Substitutions in a minibinder against a bacterial DUF86 domain-containing protein

The target is a bacterial DUF86 domain-containing protein.

Target sequence: MVISSLNIKRIVDLIGFIEECLNELKIFQSISEEEFLSDKRNPAYVESYLRRTLEAMFDISRHILAKTYGYKELEYKKIAKELGNKGVVNQELSEKLFLMAGYRNRMVHFYREITPSELFNIVRNNLTDVEEFIRQIKHFIESYSKEIKL

Starting minibinder: QESPEEFLSLAYLRTDGSEESIREAVAEWRRWARENGIPAEEEIYRILRGASRKMRRNFTRVLEKLAQ

The two are predicted to dock like this:
Amino acid sequence: MVISSLNIKRIVDLIGFIEECLNELKIFQSISEEEFLSDKRNPAYVESYLRRTLEAMFDISRHILAKTYGYKELEYKKIAKELGNKGVVNQELSEKLFLMAGYRNRMVHFYREITPSELFNIVRNNLTDVEEFIRQIKHFIESYSKEIKL
Amino acid sequence: QESPEEFLSLAYLRTDGSEESIREAVAEWRRWARENGIPAEEEIYRILRGASRKMRRNFTRVLEKLAQ
């Protein structure tokens, strides 16, 4: 492992931002799909917060790979794979992050829509993957800080 | 050597958000600040002004109780 100085404050700030975004998304876990779809603002709201969440997650990940392993300018799908390959996250989470990279790619392309029903499904079923990302990053940072003491 | 911001961030990261774990982080901070000649109270508030809302709220609540 190539050891370099991680910006711990930046990572902590981004985790806090992700947690705030999660709070906004979880509001929709208590309503039915019919209710969700009845207001056109709901899919737009969820898409905005989900995109911001994913971008923050990949910002943390890119920073770790760059500082710890010397990677440069990786696209999101490659970031997800290399996090698993380097043991920053486990293989199961790496695979889920790879799928998340695909969602973010669809959100930013003009003709590649994520449907309102897909957004609802992500909010109902996949927010725990974001929480697991936070847990595994915290574990990595704790191990990292022990290795670079002095 | 860790910066004051880095030390406090690492201490916070180890907490689970409970008051007890935050009290432990404050105690760690005060010991570290003393060892490094840093004014613990002034510096923690300076750091918290630039921290996330959640981190600032958690520490401020505990710091206010400890000041009583």
């Amino acid at each position: 492992m190539v050891i370099s100085s991680l910006n711990i404050k930046r990572i902590v700030d981004l985790i806090g931002f992700i947690e705030e975004c999660l709070n906004e998304l979880k509001i929709f876990q208590s309503i039915s799909e019919e209710e969700f779809l009845s207001d056109k603002r709901n899919p737009a709201y969820v898409e905005s917060y989900l995109r911001r969440t994913l971008e923050a997650m990949f910002d943390i990940s890119r920073h770790i790979l760059a500082k710890t392993y010397g990677y440069k300018e990786l696209e999101y799908k490659k970031i997800a794979k290399e996090l698993g390959n380097k043991g920053v996250v486990n293989q199961e989470l790496s695979e889920k992050l790879f799928l998340m990279a695909g969602y973010r790619n669809r959100m930013v392309h003009f003709y590649r829509e994520i449907t309102p029903s897909e957004l609802f499904n992500i909010v109902r079923n996949n927010l725990t993957d974001v929480e697991e990302f936070i847990r595994q990053i915290k574990h990595f940072i704790e191990s990292y800080s022990k290795e670079i003491k002095l | 050597q860790e910066s004051p911001e880095e030390f406090l961030s690492l201490a916070y990261l180890r907490t689970d958000g409970s008051e007890e774990s935050i009290r432990e982080a404050v105690a760690e901070w005060r010991r570290w600040a003393r060892e490094n000649g840093i004014p613990a109270e002034e510096e923690i508030y300076r750091i918290l002004r630039g921290a996330s809302r959640k981190m600032r709220r958690n520490f401020t609540r505990v710091l206010e109780k400890l000041a009583q």

All structures and effects on binding described here are computed predictions rather than measurements.

Round 1. The binder takes isoleucine in place of Lys54, a helix 4 residue that forms a salt bridge with target Glu19. Once this substitution is made, the predicted interaction is strengthened, and the variant becomes the parent, the design on which further changes are built. Ile54 lies against target Glu19 and Glu20, and binder Ser9 gains contact with target Val12. The glutamates' hydrocarbon stems probably offer a surface for nonpolar packing.

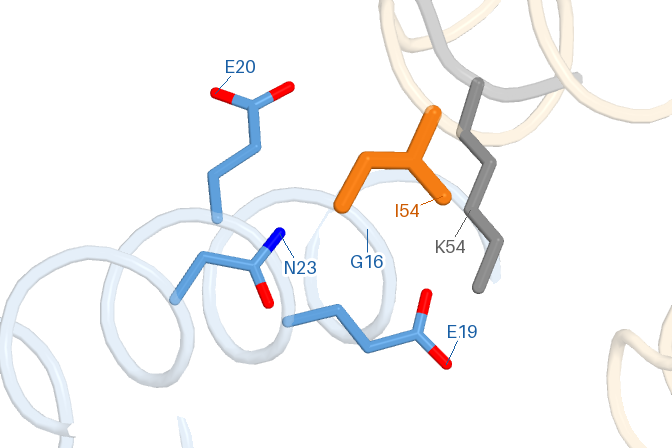
Isoleucine (orange) in place of binder Lys54 (gray), with target Gly16, Glu19, Glu20 and Asn23 in blue. In every panel, a dashed line is a polar contact in that particular model; the text counts only contacts that most of the models share.

Round 2. Arginine goes in place of Leu13, which rests against target Val12, Lys138 and Ile141 from helix 1, and methionine in place of Arg53, which grazes target Glu20 from helix 4. The call is that predicted binding is sharply down, so the parent stays. No reliable bound arrangement emerges. Burying a charge at position 13 is a plausible cause, although the two substitutions are not separated.

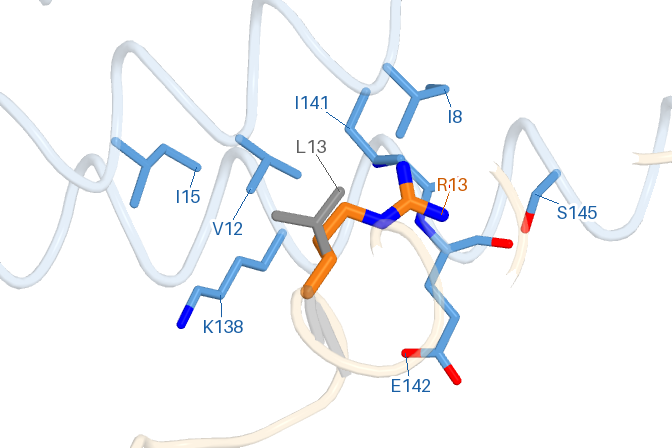
Arginine in place of Leu13, superimposed on the parent's pose, near target Val12, Lys138 and Ile141.

Round 3. Asparagine goes in place of Arg53, which only brushes target Glu20. If this change is made, the binder is expected to bind about equally well, and the parent is kept. Asn53 hydrogen-bonds to the same glutamate, suggesting that a neutral polar group can serve here.

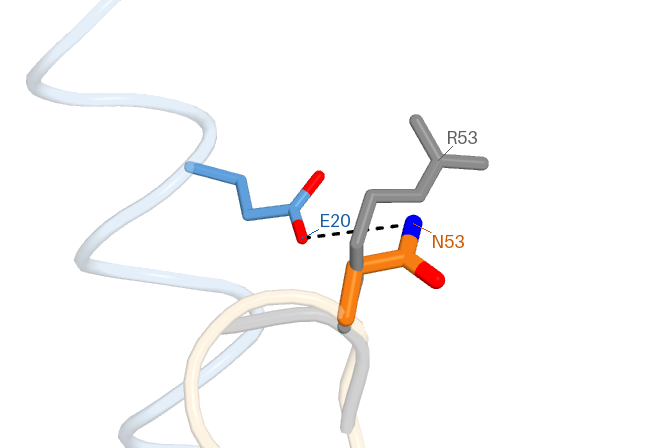
Asparagine in place of Arg53, beside target Glu20.

Round 4. Methionine goes in place of Glu2, a loop residue packed and salt-bridged against target Lys149, and leucine in place of Ser9, which meets target Val12 from helix 1. Once both are made, the modelled interaction is greatly strengthened, giving a new parent. Met2 hardly reaches target Leu150, whereas Leu9 covers target Ile8, Lys9 and Val12. This broader packing is the likelier explanation, but neither substitution is tested alone.

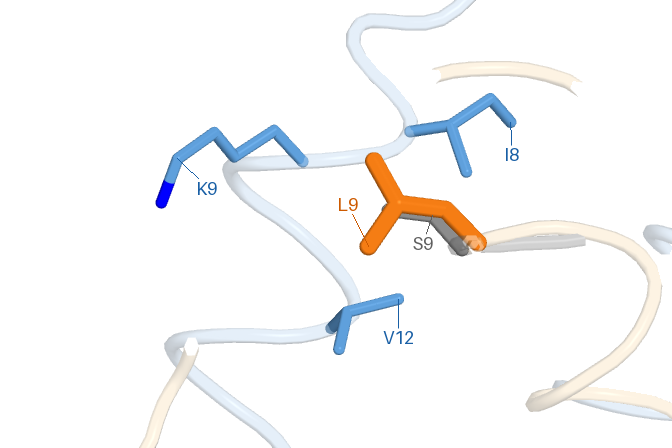
Leucine in place of Ser9, with target Ile8, Lys9 and Val12.

Round 5. Valine goes in place of Arg14, which leans on target Glu142 from helix 1, and leucine in place of Arg53, now salt-bridged to target Glu20. The prediction is that binding falls steeply, and neither is retained. Val14 still meets target Glu142, but Leu53 scarcely touches target Glu20, and Ile54 loses target Glu19. Removing positive charge near either glutamate could contribute.

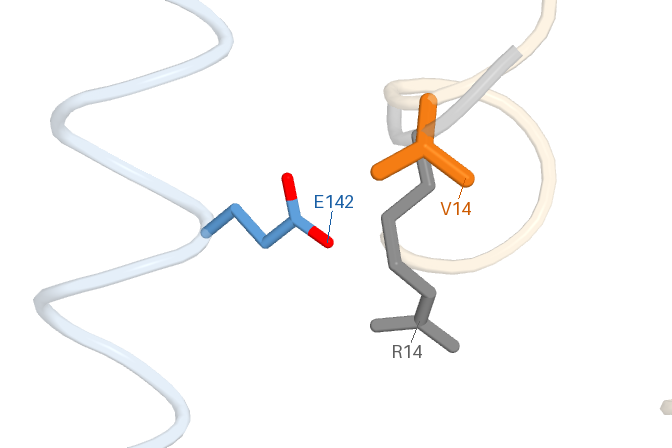
Valine in place of Arg14, beside target Glu142.

Round 6. The sole change is leucine in place of Arg14, the neighbour of target Glu142. With it, the binder is predicted to bind far worse, so the parent stands. Leu14 keeps that contact, but binder Leu10 parts from target Ile8, and binder Gly50 loses its backbone hydrogen bond to target Lys9. A branched nonpolar group beside this glutamate may shift how the binder sits.

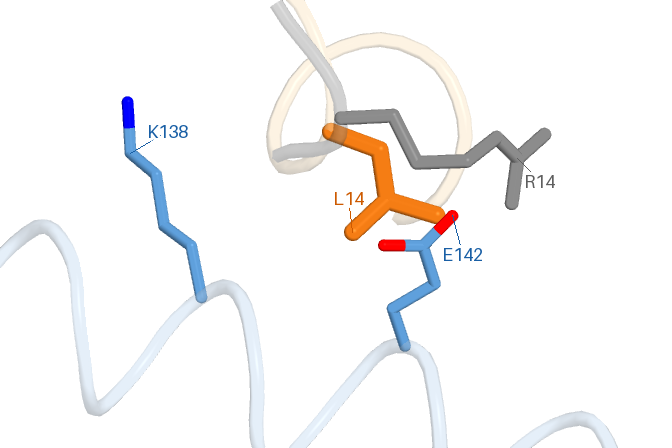
Leucine in place of Arg14, with target Lys138 and Glu142.

Round 7. Glutamate goes in place of Leu66, a helix 4 residue without consistent target contact. Once it is introduced, the computed interaction remains about as in the parent, which is kept. Glu66 finds no lasting partner either, probably because it lies outside the interface.

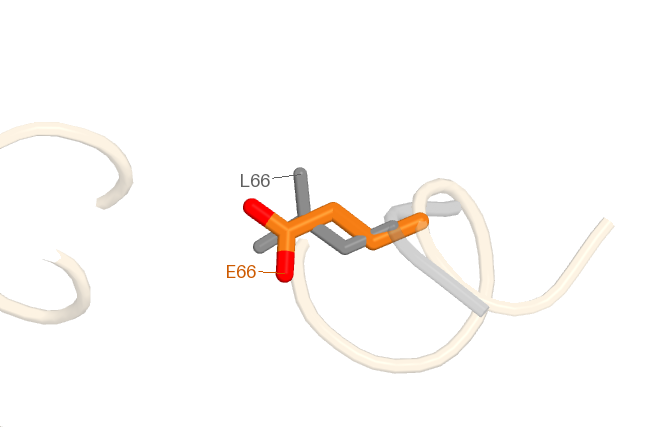
Glutamate in place of Leu66, with no target residue near enough to draw.

Round 8. Lysine returns in place of Ile54, which lies across target Glu19 and Glu20. The call is that predicted binding is down, and isoleucine stays. Lys54 regains its salt bridge to target Glu19, while binder Arg53 loses its own to target Glu20. As in round 1, packing seems more valuable here than charge pairing.

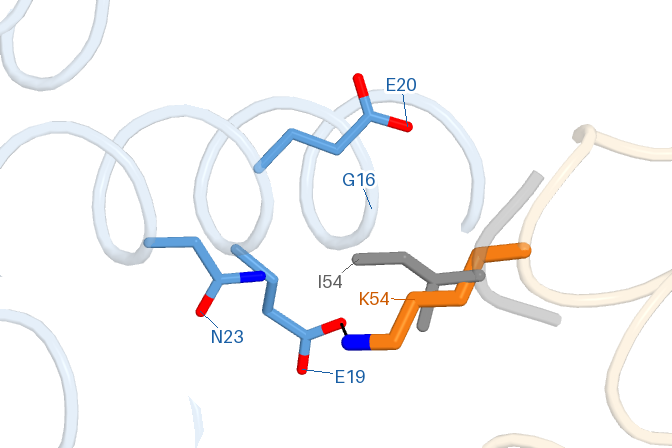
Lysine in place of Ile54, with target Gly16, Glu19, Glu20 and Asn23.

Round 9. Glutamine goes in place of Leu10, which contacts target Ile8 and Ser145 from helix 1. If this substitution is made, the binder is expected to bind worse, so it is set aside. Gln10 hydrogen-bonds to the serine but leaves the isoleucine, and the polar bond apparently fails to repay the lost hydrophobic contact.

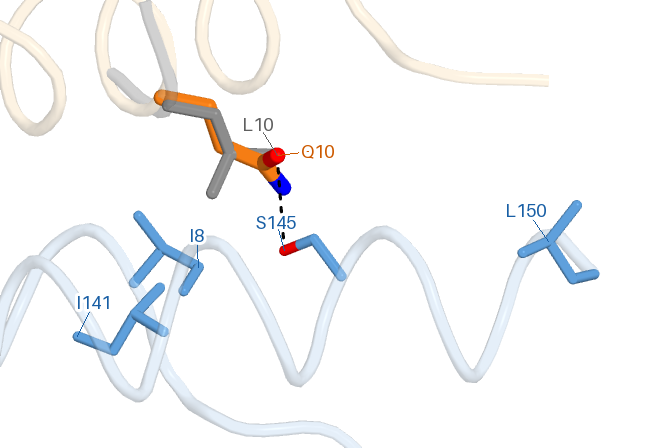
Glutamine in place of Leu10, with target Ile8, Ile141, Ser145 and Leu150.

Round 10. Asparagine goes in place of Ile54, which rests on target Glu19 and Glu20. Once it is made, this change undermines the predicted interaction, and the parent remains. Asn54 hydrogen-bonds to Glu19 alone, which is probably a poor exchange for packing across both glutamates.

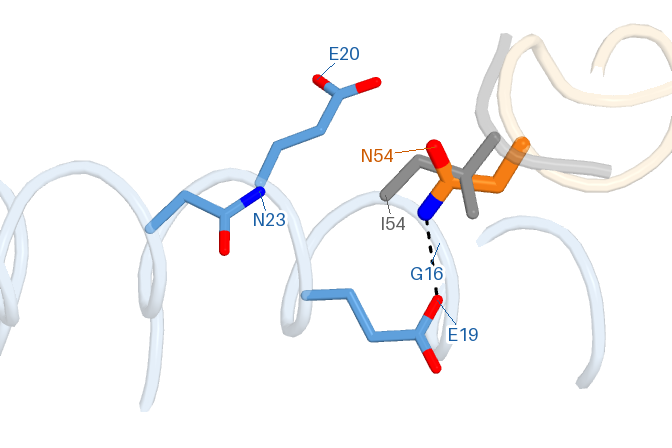
Asparagine in place of Ile54, near target Glu19 and Glu20.

Round 11. Alanine goes in place of Arg14, which lies along target Glu142. The computed verdict is that binding is down, and arginine is kept. Ala14 makes no persistent target contact. The penalty is smaller than with leucine, suggesting that an unsuitable contact here costs more than a missing one.

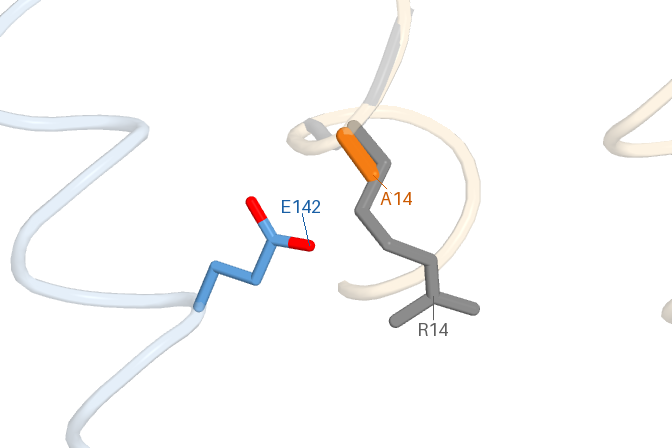
Alanine in place of Arg14, with target Glu142.

Round 12. Alanine goes in place of Asp16, a loop residue with no regular target partner, and arginine in place of Ile54, which covers target Glu19 and Glu20. If both are made, the binder is predicted to bind far worse, and neither is adopted. Ala16 remains unengaged, while Arg54 bridges both glutamates and lies against Glu20. However, binder Leu10, Thr15 and Arg53 lose their contacts with target Ile8, Lys138 and Glu20, respectively. Competition between adjacent arginines or an altered loop could be responsible.

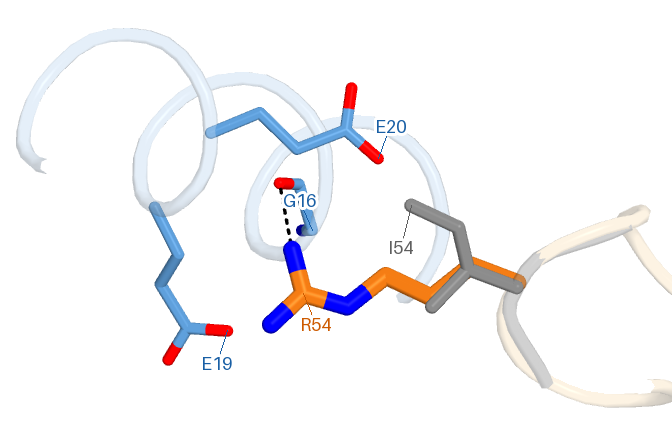
Arginine in place of Ile54, with the parent superimposed on the new pose, near target Gly16, Glu19 and Glu20.

Round 13. Lysine goes in place of Leu9, which sits on target Ile8, Lys9 and Val12. Once this is done, the modelled interaction is severely undermined, and leucine stays. The binder can no longer be placed with confidence. A positive charge probably suits neither the hydrophobic patch nor the target's own nearby lysine.

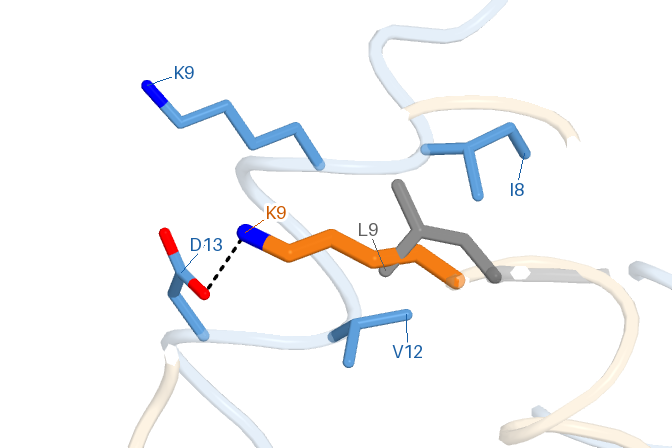
Lysine in place of binder Leu9, with target Ile8, Lys9, Val12 and Asp13.

Round 14. Valine goes in place of Tyr12, a helix 1 residue pressed against target Val12. The call is a large drop in predicted binding, leaving the parent unchanged. There is no dependable complex to inspect, but valine may be too short to cover the surface that the aromatic ring reaches.

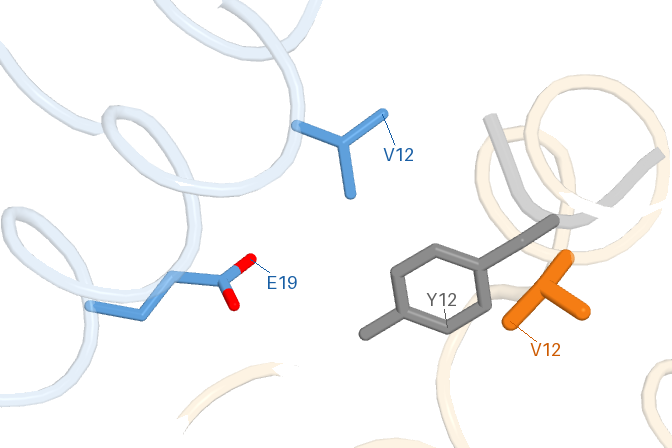
Valine in place of binder Tyr12, with target Val12 and Glu19.

Round 15. Asparagine goes in place of Ser52, a loop residue that skims target Asp13 and Gly16. If this substitution is made, the binder is expected to bind better, and the variant becomes the parent. Asn52 hydrogen-bonds to the backbone of target Val12 and to target Asp13, against which it also packs. The longer amide side chain seems to reach partners that serine cannot.

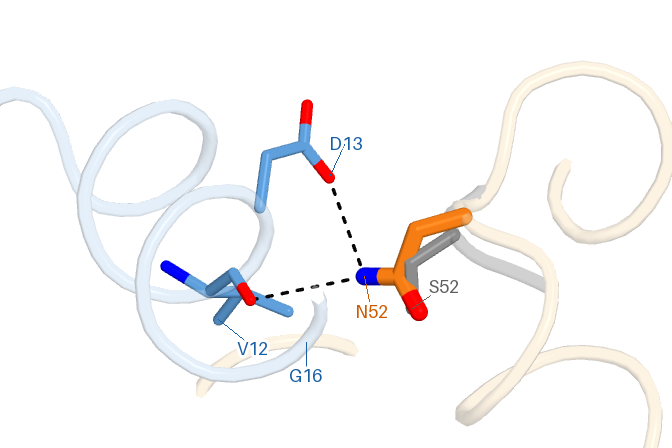
Asparagine in place of Ser52, with target Val12, Asp13 and Gly16.

Round 16. Proline goes in place of Leu13, which nestles among target Val12, Lys138 and Ile141. Once it is introduced, the predicted interaction is greatly weakened, so leucine is retained. No trustworthy binding arrangement results. Proline probably both removes packing and distorts helix 1, since it cannot donate a backbone hydrogen bond.

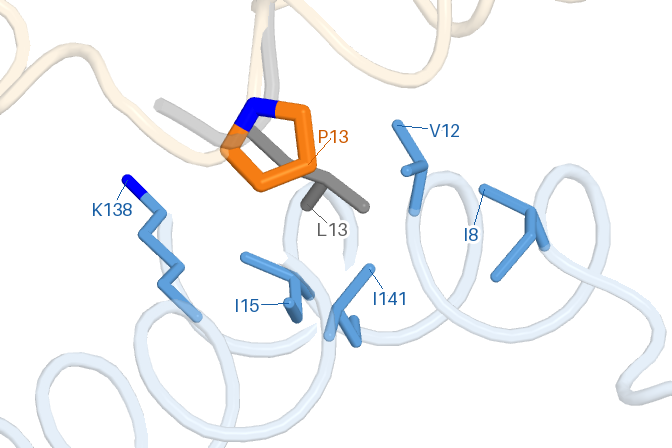
Proline in place of Leu13, near target Val12, Lys138 and Ile141.

Round 17. Aspartate goes in place of Glu41, a helix 3 residue without stable target contact, and arginine in place of Ile54, now touching target Gly16, Glu19 and Glu20. The prediction is that binding is down, and the parent holds. Asp41 stays unengaged, Arg54 packs and pairs with Glu19 only, and binder Asn52 loses its bond to the backbone of target Val12. Reduced packing at position 54 would fit the earlier rounds, although its effect is not isolated.

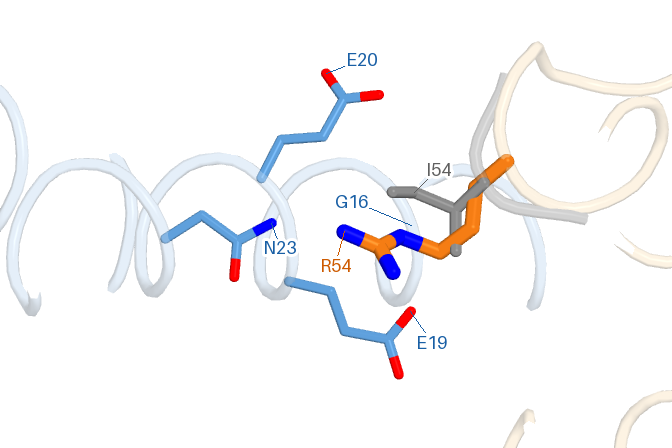
Arginine in place of Ile54, with target Gly16, Glu19, Glu20 and Asn23.

The best design overall is that of round 15, carrying Met2, Leu9, Asn52 and Ile54. It is predicted to bind far better than the starting design, through a confidently modelled interface.

Final sequence: QMSPEEFLLLAYLRTDGSEESIREAVAEWRRWARENGIPAEEEIYRILRGANRIMRRNFTRVLEKLAQ

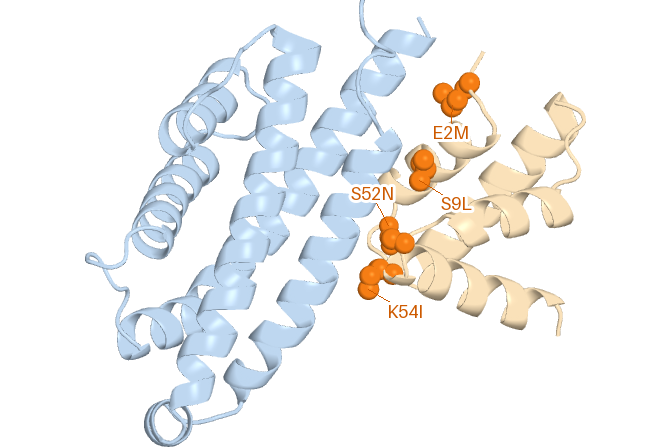
The final complex, with the target pale blue, the binder pale orange and side chains that differ from the start as orange spheres.

The predictions favor a hydrophobic face on binder helix 1, with leucines at positions 9, 10 and 13 and a large aromatic side chain at 12, together covering target Ile8, Val12 and Ile141. Beside it, arginine is preferred at binder position 14, against target Glu142, while binder Thr15 and Gly50 make backbone hydrogen bonds to target Lys138 and Lys9. Near the start of helix 4, they favor an amide at 52 for target Val12 and Asp13, and isoleucine at 54 across target Gly16, Glu19 and Glu20. Either arginine or asparagine serves at 53.

The predictions argue against charge or proline within the hydrophobic face, glutamine at 10, a shortened side chain at 12 and nonpolar replacements at 14. They also disfavor polar or positive residues at 54, where nonpolar packing appears to suit the target better despite the acidic neighbours.